# Reading a nanobody interface on YgiN

How does a protein grip a surface that mixes acidic side chains, exposed backbone and greasy patches? Each polar group it buries must give up water and find a new partner, while each nonpolar patch needs a matching shape. That is the problem posed by the helices, strands and loops of this site on quinol monooxygenase YgiN from Novosphingobium.

Target sequence: MQITAIVRLEVKPESMDAISATMREAIDVASAKPDCAMIDVTLAANDDPVMYLYEKWSSQDALDAHVASDFMQDLLGKLPGWLTAPPQVTIARTLQNEPVEG

Starting nanobody: QVQLVESGGGVVQPGRSLRLSCAASGSLSDFNVIGWYRQAPGKQRELVASIIVANGRKNYADSVKGRFTISRDNSKNTMYLQMNSLKPEDTAVYYCYAVRVPRRGRLTMTIDFYWGQGTQVTVSS

In silico complex, binder last:
């Protein structure tokens, strides 16, 4: 079952360049995996130092495997120095095309 | 509630060594990443060293590679930072830290960050 991970990151303004560089690498790493249907890393539309990540994975197991990778674990270790608050993560599932009944 | 408590800081001459300890009130195996940050006066906290708990892989800042060694003792729920060949630029408050990703489900969650209180390391002649 395809899932979406929605992540909100509150970034220290002085860390924006560093976290942005790492997020560009994260896009490349995630996008190379067949189980990643999409990844989009966006900034708040105003000047607030906030990032939003929108990721679609083929299953919860696929996302869990990605999070467990050395790349992602290394990234997790750097976040405490870049963020003003802990990351907020929401897991959602794709709305089905077929209604429950007719 | 998880608590992290550092010890082992002090004043030393350049070229000397110090060993920092960080005792956890819970099991180190419950974390995804553990390690050390430091903050020099007027600077931002920076990552010094970390361990990926699941596989033991270690990472170091370029400025400390070859001089600092991170380690852990799971039986004592304690991690260590061995700091050799200390330089004046290593002067900082050192913080142990930990990251925990909650078990996944269909719930909204936050990724947990834990910090110790810090221990001062001063390297001066």
């Amino acid at each position: 079952m395809q899932i979406t991970a929605i992540v909100r990151l509150e970034v220290k303004p002085e860390s924006m360049d560093a976290i942005s560089a790492t997020m560009r690498e994260a896009i490349d790493v995630a996008s190379a995996k067949p189980d990643c249907a999409m990844i989009d890393v966006t900034l708040a539309a105003n000047d607030d130092p906030v990032m939003y990540l929108y990721e679609k994975w083929s299953s919860q197991d696929a996302l869990d495997a990605h999070v467990a990778s050395d790349f992602m674990q290394d990234l997790l270790g750097k976040l405490p120095g870049w963020l003003t608050a802990p990351p907020q993560v929401t897991i959602a599932r794709t709305l089905q095309n077929e209604p429950v009944e007719g | 509630q998880v608590q992290l408590v550092e010890s082992g800081g002090g004043v030393v001459q350049p070229g000397r060594s110090l060993r920092l300890s960080c005792a956890a009130s819970g099991s180190l195996s419950d974390f995804n990443v553990i390690g050390w940050y430091r903050q020099a006066p007027g600077k931002q906290r920076e990552l010094v060293a970390s361990i990926i708990v699941a596989n033991g892989r270690k990472n170091y800042a370029d400025s400390v590679k070859g001089r600092f060694t991170i380690s852990r003792d799971n039986s004592k729920n304690t991690m260590y930072l061995q700091m050799n060949s200390l330089k004046p630029e290593d002067t900082a408050v050192y913080y142990c830290y930990a990251v925990r990703v909650p078990r996944r489900g269909r719930l909204t969650m936050t990724i947990d960050f834990y910090w110790g209180q810090g221990t001062q390391v001063t390297v001066s002649s």

Every structure and outcome here comes from computer prediction, with no assay behind it. Numbering is sequential along each chain, not by an antibody scheme. Mutations are always in the binder, and each design is compared with the running best, initially the starting nanobody.

## Design 1

What happens with p.Asn55Lys + p.Ile111Leu, in CDR2 and CDR3? The design ranks worse. Lys55 replaces a hydrogen bond to the target's Asp70 with a salt bridge. Leu111 keeps its hold on the target's Pro87 but loses Leu76 and Val89. Isoleucine and leucine differ only in branching, so a poorer fit may be the cost, though the pair is not separated.

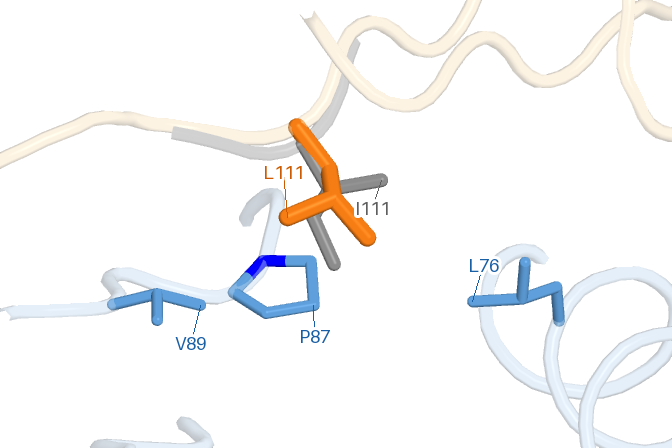
The p.Ile111Leu site beside target Leu76, Pro87 and Val89, with the old side chain gray, the new one orange and target residues blue. Here and below, any dashes link polar atoms that lie close in one sampled model; the text counts only contacts that most of the models share.

## Design 2

What about p.Arg104Pro + p.Phe113Ala, both in CDR3? Predicted affinity falls sharply. Pro104 gives up arginine's contact with the target's Gln60 and its salt bridge to Asp64. Phe113 covers a nonpolar patch of target Leu79, Pro80, Leu83, Pro86 and Pro87, whereas alanine reaches only Pro80. Uncovering that patch is a plausible penalty.

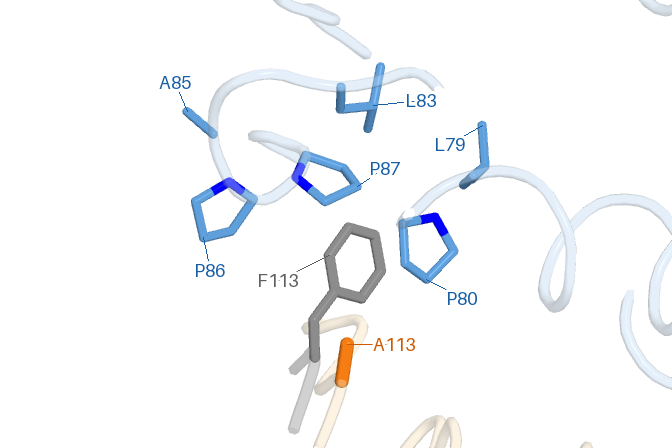
The p.Phe113Ala site with target Leu79, Pro80, Leu83, Pro86 and Pro87.

## Design 3

How does p.Arg57Lys + p.Leu107Tyr, in CDR2 and CDR3, fare? It outperforms the start in silico and becomes the running best. Lys57 keeps the salt bridge to the target's Asp74 but lets go of Asp70. Where leucine only grazes the target, Tyr107 spreads its ring across Met1, Ile3, Gln60 and Ile91. The binder's Met109 also gains target Leu63 and Val67. Broader burial may explain the gain, but neither mutation is tested alone.

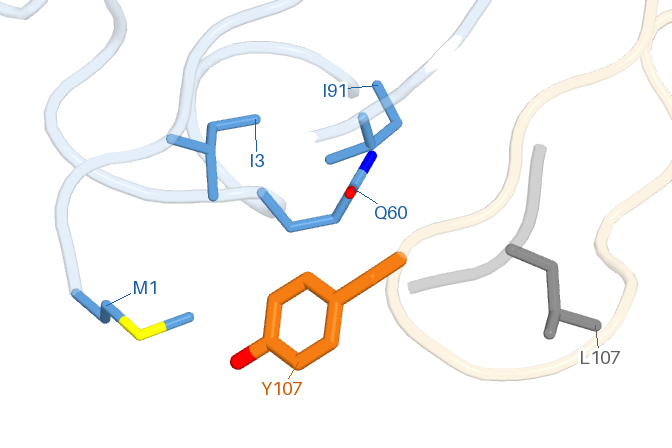
The p.Leu107Tyr site with target Met1, Ile3, Gln60 and Ile91, the old binder laid onto the new pose.

## Design 4

What follows when p.Tyr97Ile + p.Phe113Leu makes two CDR3 rings aliphatic? The ranking holds about level, and the running best stays. Tyr97 rests against the target's Gly77 and Pro80 and hydrogen-bonds to the Gly77 backbone; isoleucine merely brushes Gly77. Leu113 retains target Pro80 and Pro87. Smaller hydrophobic side chains apparently suffice here, perhaps helped by new contacts elsewhere.

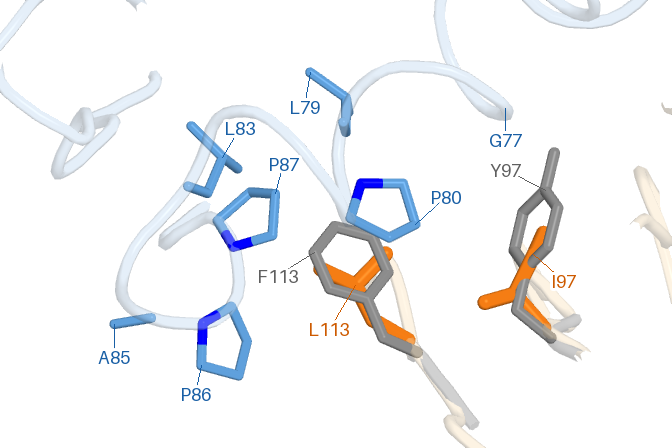
The p.Tyr97Ile and p.Phe113Leu sites with target Gly77, Leu79, Pro80 and Pro87.

## Design 5

And p.Val33Ile + p.Tyr97Lys, in CDR1 and CDR3? This design ranks far worse. Its placement on the target is too uncertain for new contacts to be read. In the running best both positions meet the target's Gly77, so extra bulk or a partly buried charge could be responsible.

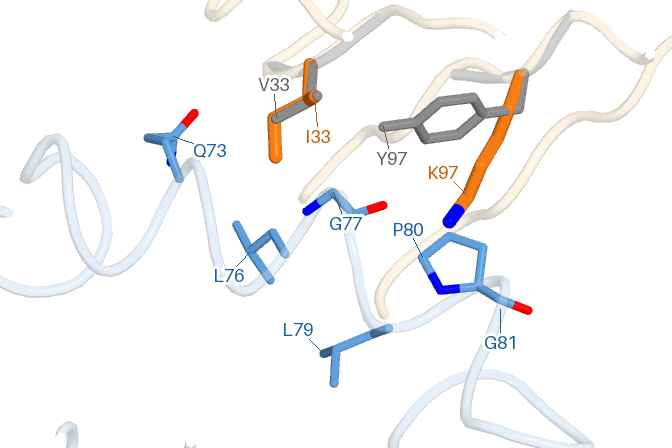
The p.Val33Ile and p.Tyr97Lys sites near target Gln73, Gly77 and Pro80, the variant laid onto the earlier design's pose.

## Design 6

What does p.Tyr107Met + p.Phe113Gln do to CDR3's grip? It is predicted to destabilize the complex greatly. Met107 has a backbone hydrogen bond to the target's Ile91 but none of the ring's packing. Gln113 touches only target Pro80 and Pro86. Since leucine is tolerated at 113, a polar amide on this greasy patch is a likely liability.

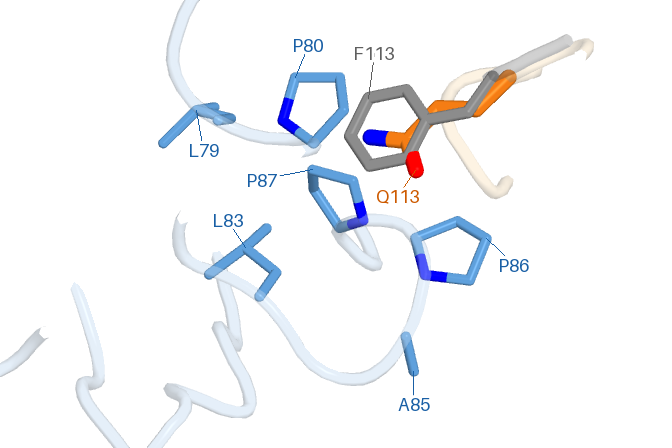
The p.Phe113Gln site with target Leu79, Pro80, Leu83, Pro86 and Pro87.

## Design 7

Does p.Asn32Asp + p.Lys58Leu, in CDR1 and CDR2, shift the result? Predicted affinity is essentially unchanged. Asp32 turns a glancing contact with the target's Gln73 into a hydrogen bond, while neither residue at 58 engages the target consistently. The binder's Tyr107 loses much of its packing, so gains and losses may cancel.

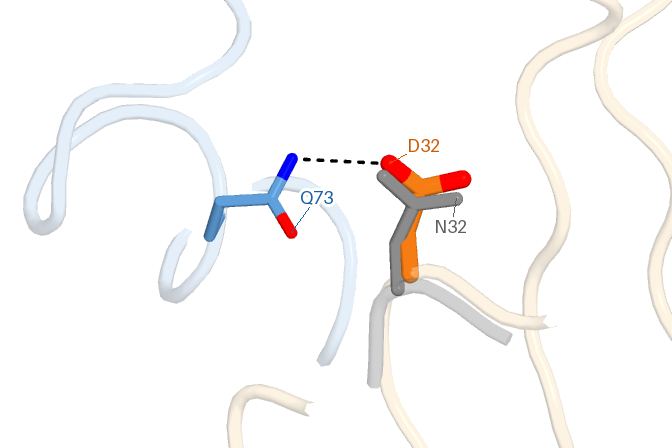
The p.Asn32Asp site with target Gln73.

## Design 8

What comes of p.Ile52Arg + p.Tyr107Gly, in CDR2 and CDR3? The design underperforms in silico. Like isoleucine, Arg52 lies against the target's Asp70 and Gln73, and it adds salt bridges to Asp70 and Asp74. But the binder's Lys57 loses Asp74, so arginine partly replaces an existing interaction. Gly107 offers only a backbone bond to target Ile91, and its missing side chain and added flexibility may also cost something.

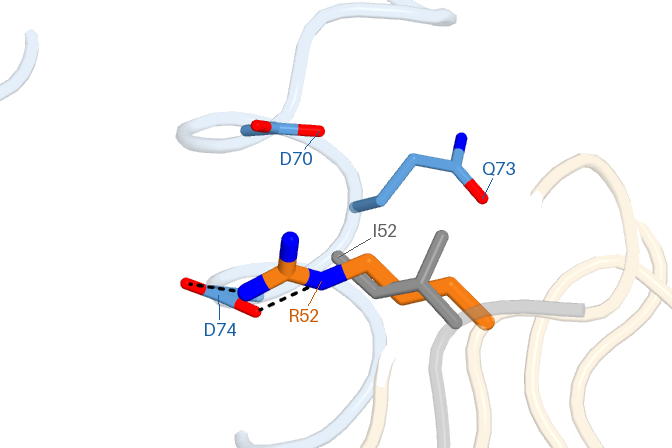
The p.Ile52Arg site with target Asp70, Gln73 and Asp74.

## Design 9

Where does p.Val33Asn + p.Tyr107Met, in CDR1 and CDR3, land? It ranks about even with the running best. Asn33, close to valine in size, stays against the target's Gly77 and hydrogen-bonds to the Gln73 backbone. Met107 again trades ring contacts for a backbone bond to target Ile91. Methionine can therefore be tolerated, which points toward Gln113 as the trouble in design 6.

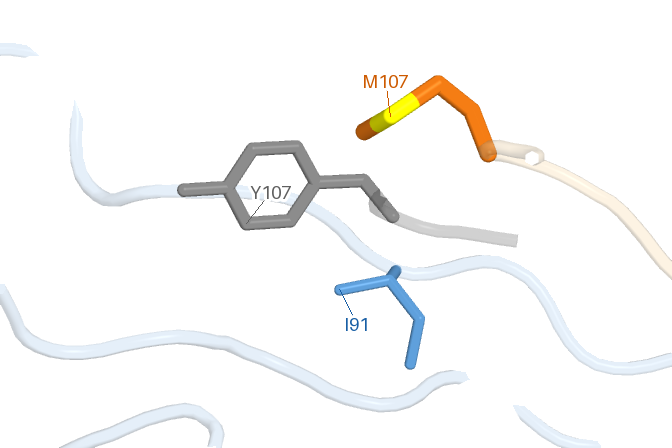
The p.Tyr107Met site with target Ile91, the old binder laid onto the new pose.

## Design 10

How does CDR1 respond to p.Asn32Leu + p.Val33Trp? Predicted affinity drops steeply. Leu32 settles against the target's Gln73, and Trp33 adds Asp74 to valine's partners, Gln73 and Gly77. Meanwhile the binder's Lys57 loses its salt bridge to Asp74. The large indole may crowd this helix and screen an acid from its partner. More contact need not mean a better fit.

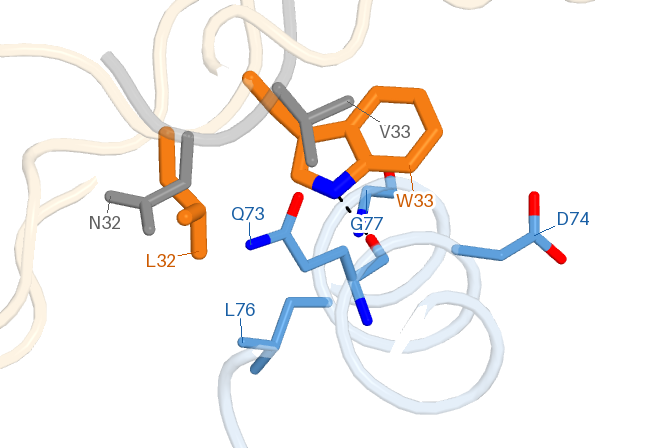
The p.Asn32Leu and p.Val33Trp sites with target Gln73, Asp74, Leu76 and Gly77.

## Design 11

What of p.Ile52Asp + p.Met109Gln, in CDR2 and CDR3? The design ranks far below the running best. Asp52 loses contact with the target's Asp70 and puts negative charge near Asp74. Gln109 makes a backbone bond to target Val89 but abandons methionine's packing against Leu63, Val67 and Val89. Repulsion and lost hydrophobic burial are both plausible causes.

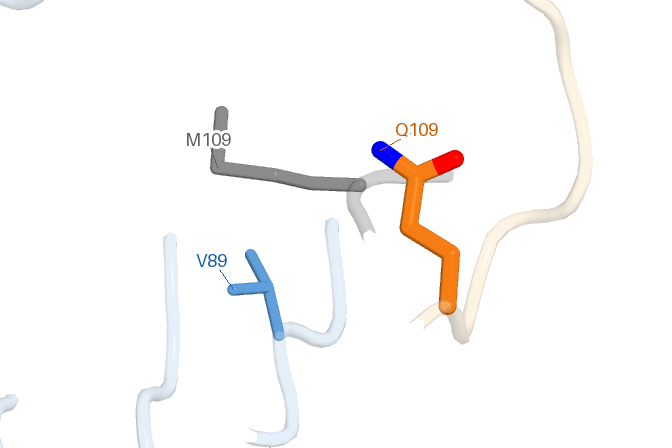
The p.Met109Gln site with target Val89, the old binder laid onto the new pose.

## Design 12

What happens under p.Val33Leu + p.Tyr97Glu, in CDR1 and CDR3? The complex is predicted to be less stable. Leu33 keeps the target's Gly77 but loses Gln73. Glu97 touches only target Pro80, and its carboxylate cannot donate tyrosine's hydrogen bond. Isoleucine manages without that bond, so an unpaired charge is the likelier problem at 97, though Leu33 may contribute.

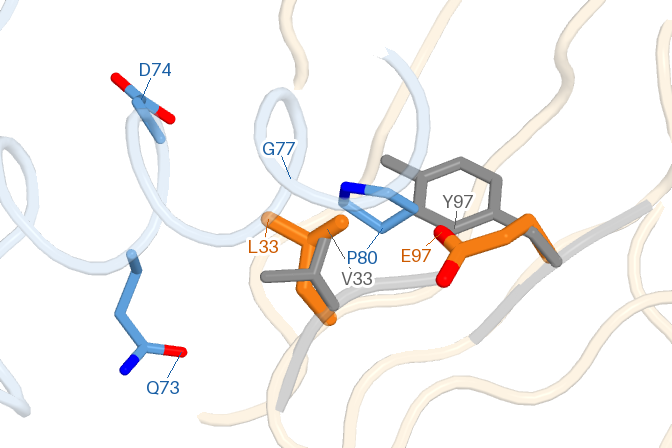
The p.Val33Leu and p.Tyr97Glu sites with target Gln73, Asp74, Gly77 and Pro80.

## Design 13

What if p.Pro102Arg + p.Arg104Pro moves a proline along CDR3? Predicted affinity rises, and this becomes the running best, carrying Lys57 and Tyr107 with it. Neither position holds a lasting target contact before or after. Between them, however, the binder's Arg103 now meets the target's Gln60. Proline restricts the backbone, so moving it may reshape the loop, but direct contacts do not explain the gain. Pro104's presence here also shifts suspicion in design 2 toward Ala113.

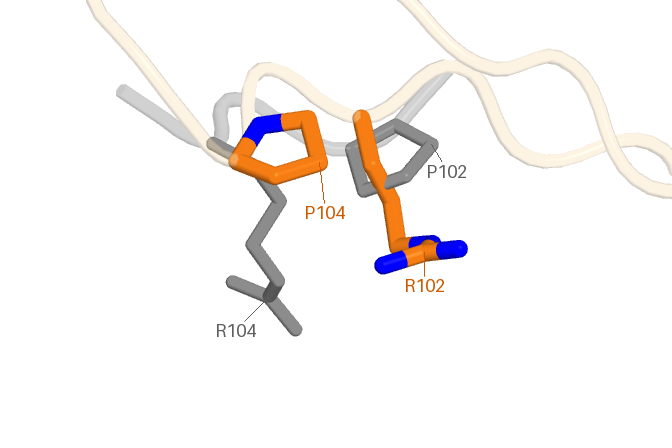
The p.Pro102Arg and p.Arg104Pro sites, with no target residue close enough to draw.

## Design 14

How does p.Asn32Asp + p.Tyr107Lys, in CDR1 and CDR3, compare? It performs about the same in silico. Asp32 again hydrogen-bonds to the target's Gln73. Lys107 surrenders the ring's contacts and only skims target Ile91, while the binder's Arg103 and Arg106 gain hydrogen bonds to Gln60. Those bonds may compensate, and the ring appears dispensable in this setting.

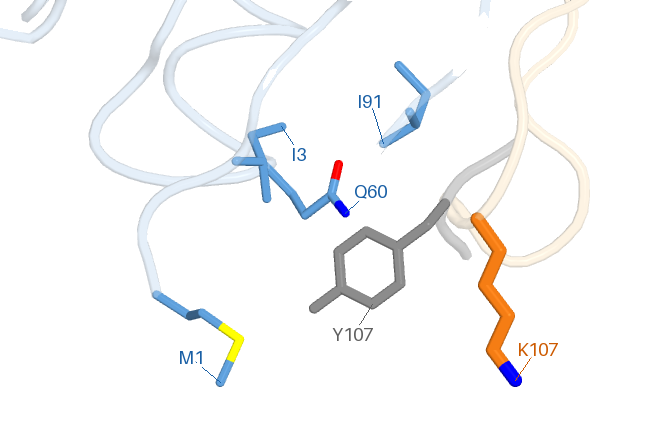
The p.Tyr107Lys site with target Met1, Ile3, Gln60 and Ile91.

## Design 15

What does exchanging CDR3 aromatics through p.Tyr107Phe + p.Phe113Trp bring? The ranking hardly moves. Phe107 keeps all of tyrosine's partners, suggesting that the hydroxyl matters little. Trp113 covers phenylalanine's patch and extends to the target's Ala85. There seems to be room for a larger ring, with no evident reward.

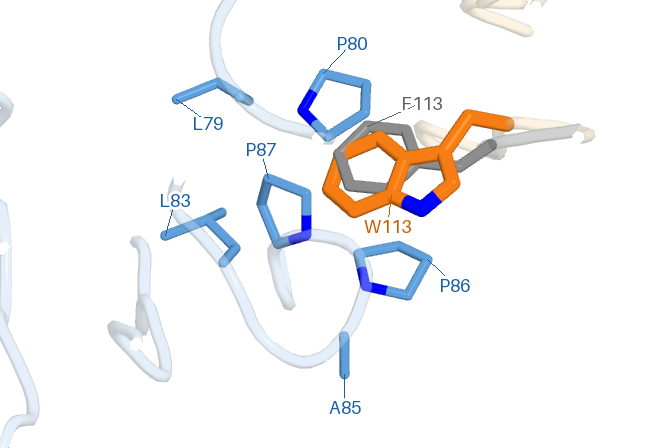
The p.Phe113Trp site with target Leu79, Pro80, Leu83, Ala85, Pro86 and Pro87.

## Design 16

And p.Tyr97Arg + p.Phe113Trp, also within CDR3? This pairing underperforms in silico. Trp113 makes the same contacts as in design 15, but Arg97 loses the target's Gly77 and retains only Pro80. The binder's Val99 and Ile111 also lose target Pro80 and Leu76, respectively. Arginine is the likelier cause, since lysine and glutamate at 97 also accompany declines.

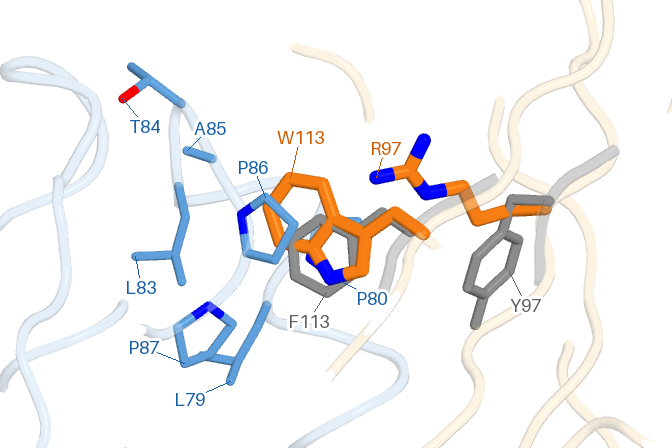
The p.Tyr97Arg and p.Phe113Trp sites with target Leu79, Pro80, Leu83 and Pro87.

## Design 17

What results from p.Ile52Glu + p.Arg106Tyr, in CDR2 and CDR3? Predicted affinity stays roughly level. Glu52 touches the target's Gln73 and Asp74, bringing like charge close to Asp70 and Asp74, and the binder's Lys57 loses its salt bridge. Tyr106 firms up a faint contact with target Gln60 and hydrogen-bonds to Asp61, possibly offsetting the repulsion. An acid at 52 is thus not always costly overall.

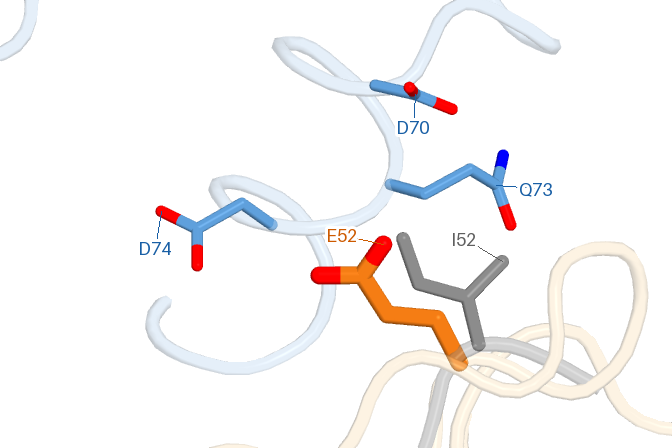
The p.Ile52Glu site with target Asp70, Gln73 and Asp74.

## Design 18

How about p.Phe31Leu + p.Asp112Pro, in CDR1 and CDR3? The design ranks much the same. Neither position consistently touches the target, before or after, and the other contacts persist. Both appear to lie outside the working interface.

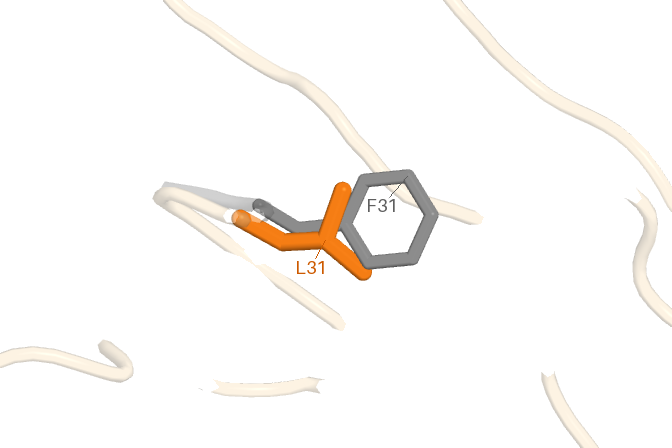
The p.Phe31Leu site, with no target residue close enough to draw.

## Design 19

What is the effect of p.Asn55Pro + p.Arg106Lys, in CDR2 and CDR3? Predicted stability changes little. Pro55 forfeits the hydrogen bond to the target's Asp70, and Lys106, like arginine, only brushes target Gln60. The Asp70 bond seems expendable, perhaps because the binder's Asn32 gains one to Gln73.

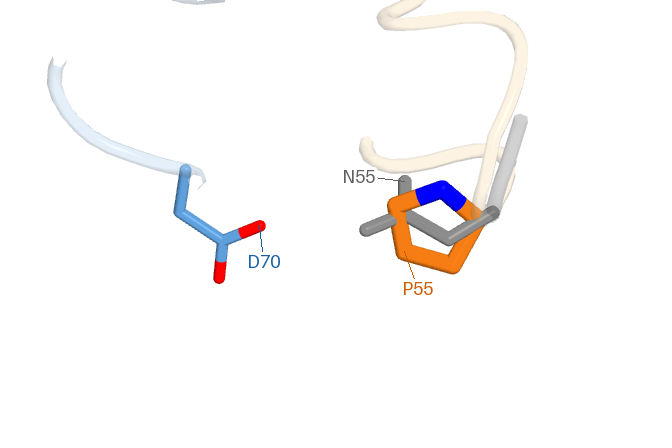
The p.Asn55Pro site with target Asp70.

## What the target asks of a binder

Design 13 is the overall best. It carries p.Arg57Lys + p.Pro102Arg + p.Arg104Pro + p.Leu107Tyr and ranks far better than the start, with a confidently predicted interface.

Final sequence: QVQLVESGGGVVQPGRSLRLSCAASGSLSDFNVIGWYRQAPGKQRELVASIIVANGKKNYADSVKGRFTISRDNSKNTMYLQMNSLKPEDTAVYYCYAVRVRRPGRYTMTIDFYWGQGTQVTVSS

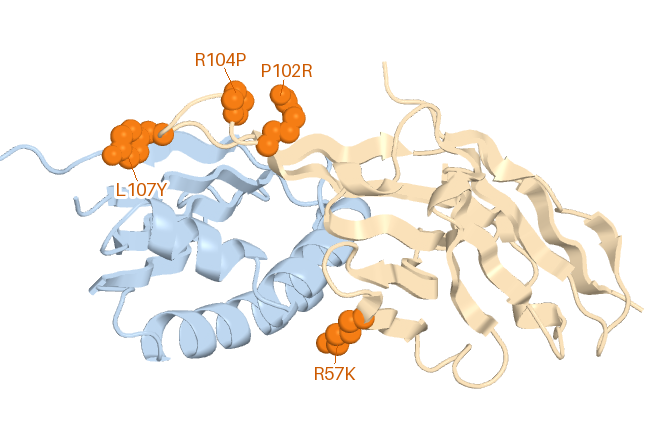
The final complex, with the target pale blue, the binder pale orange and side chains that differ from the start as orange spheres.

The predictions favor hydrophobic cover from CDR3. Binder position 113 suits phenylalanine, tryptophan or leucine over the target patch from Leu79 to Pro87. Position 97 suits an uncharged tyrosine or isoleucine near target Gly77. Met109 and Ile111 are best kept, against target Leu63, Val67 and Val89, and Leu76 and Pro87, respectively. An aromatic at 107 covers target Met1, Ile3, Gln60 and Ile91, though methionine and lysine can be tolerated.

Around this core, the favored design has a compact residue at 33, isoleucine at 52, and Lys57 and Asn59 facing the target's Asp74. Its Arg102 and Pro104 flank Arg103, which forms a salt bridge with target Asp64. Framework Tyr37, never varied, hydrogen-bonds to the target backbone at Gly77, Lys78 and Gly81.

Because mutations come in pairs, the cautions are inferences. The predictions disfavor charge at 97, a tiny or polar side chain at 113, bulk at 33 and probably glutamine at 109, and they show no net gain from charge of either sign at 52.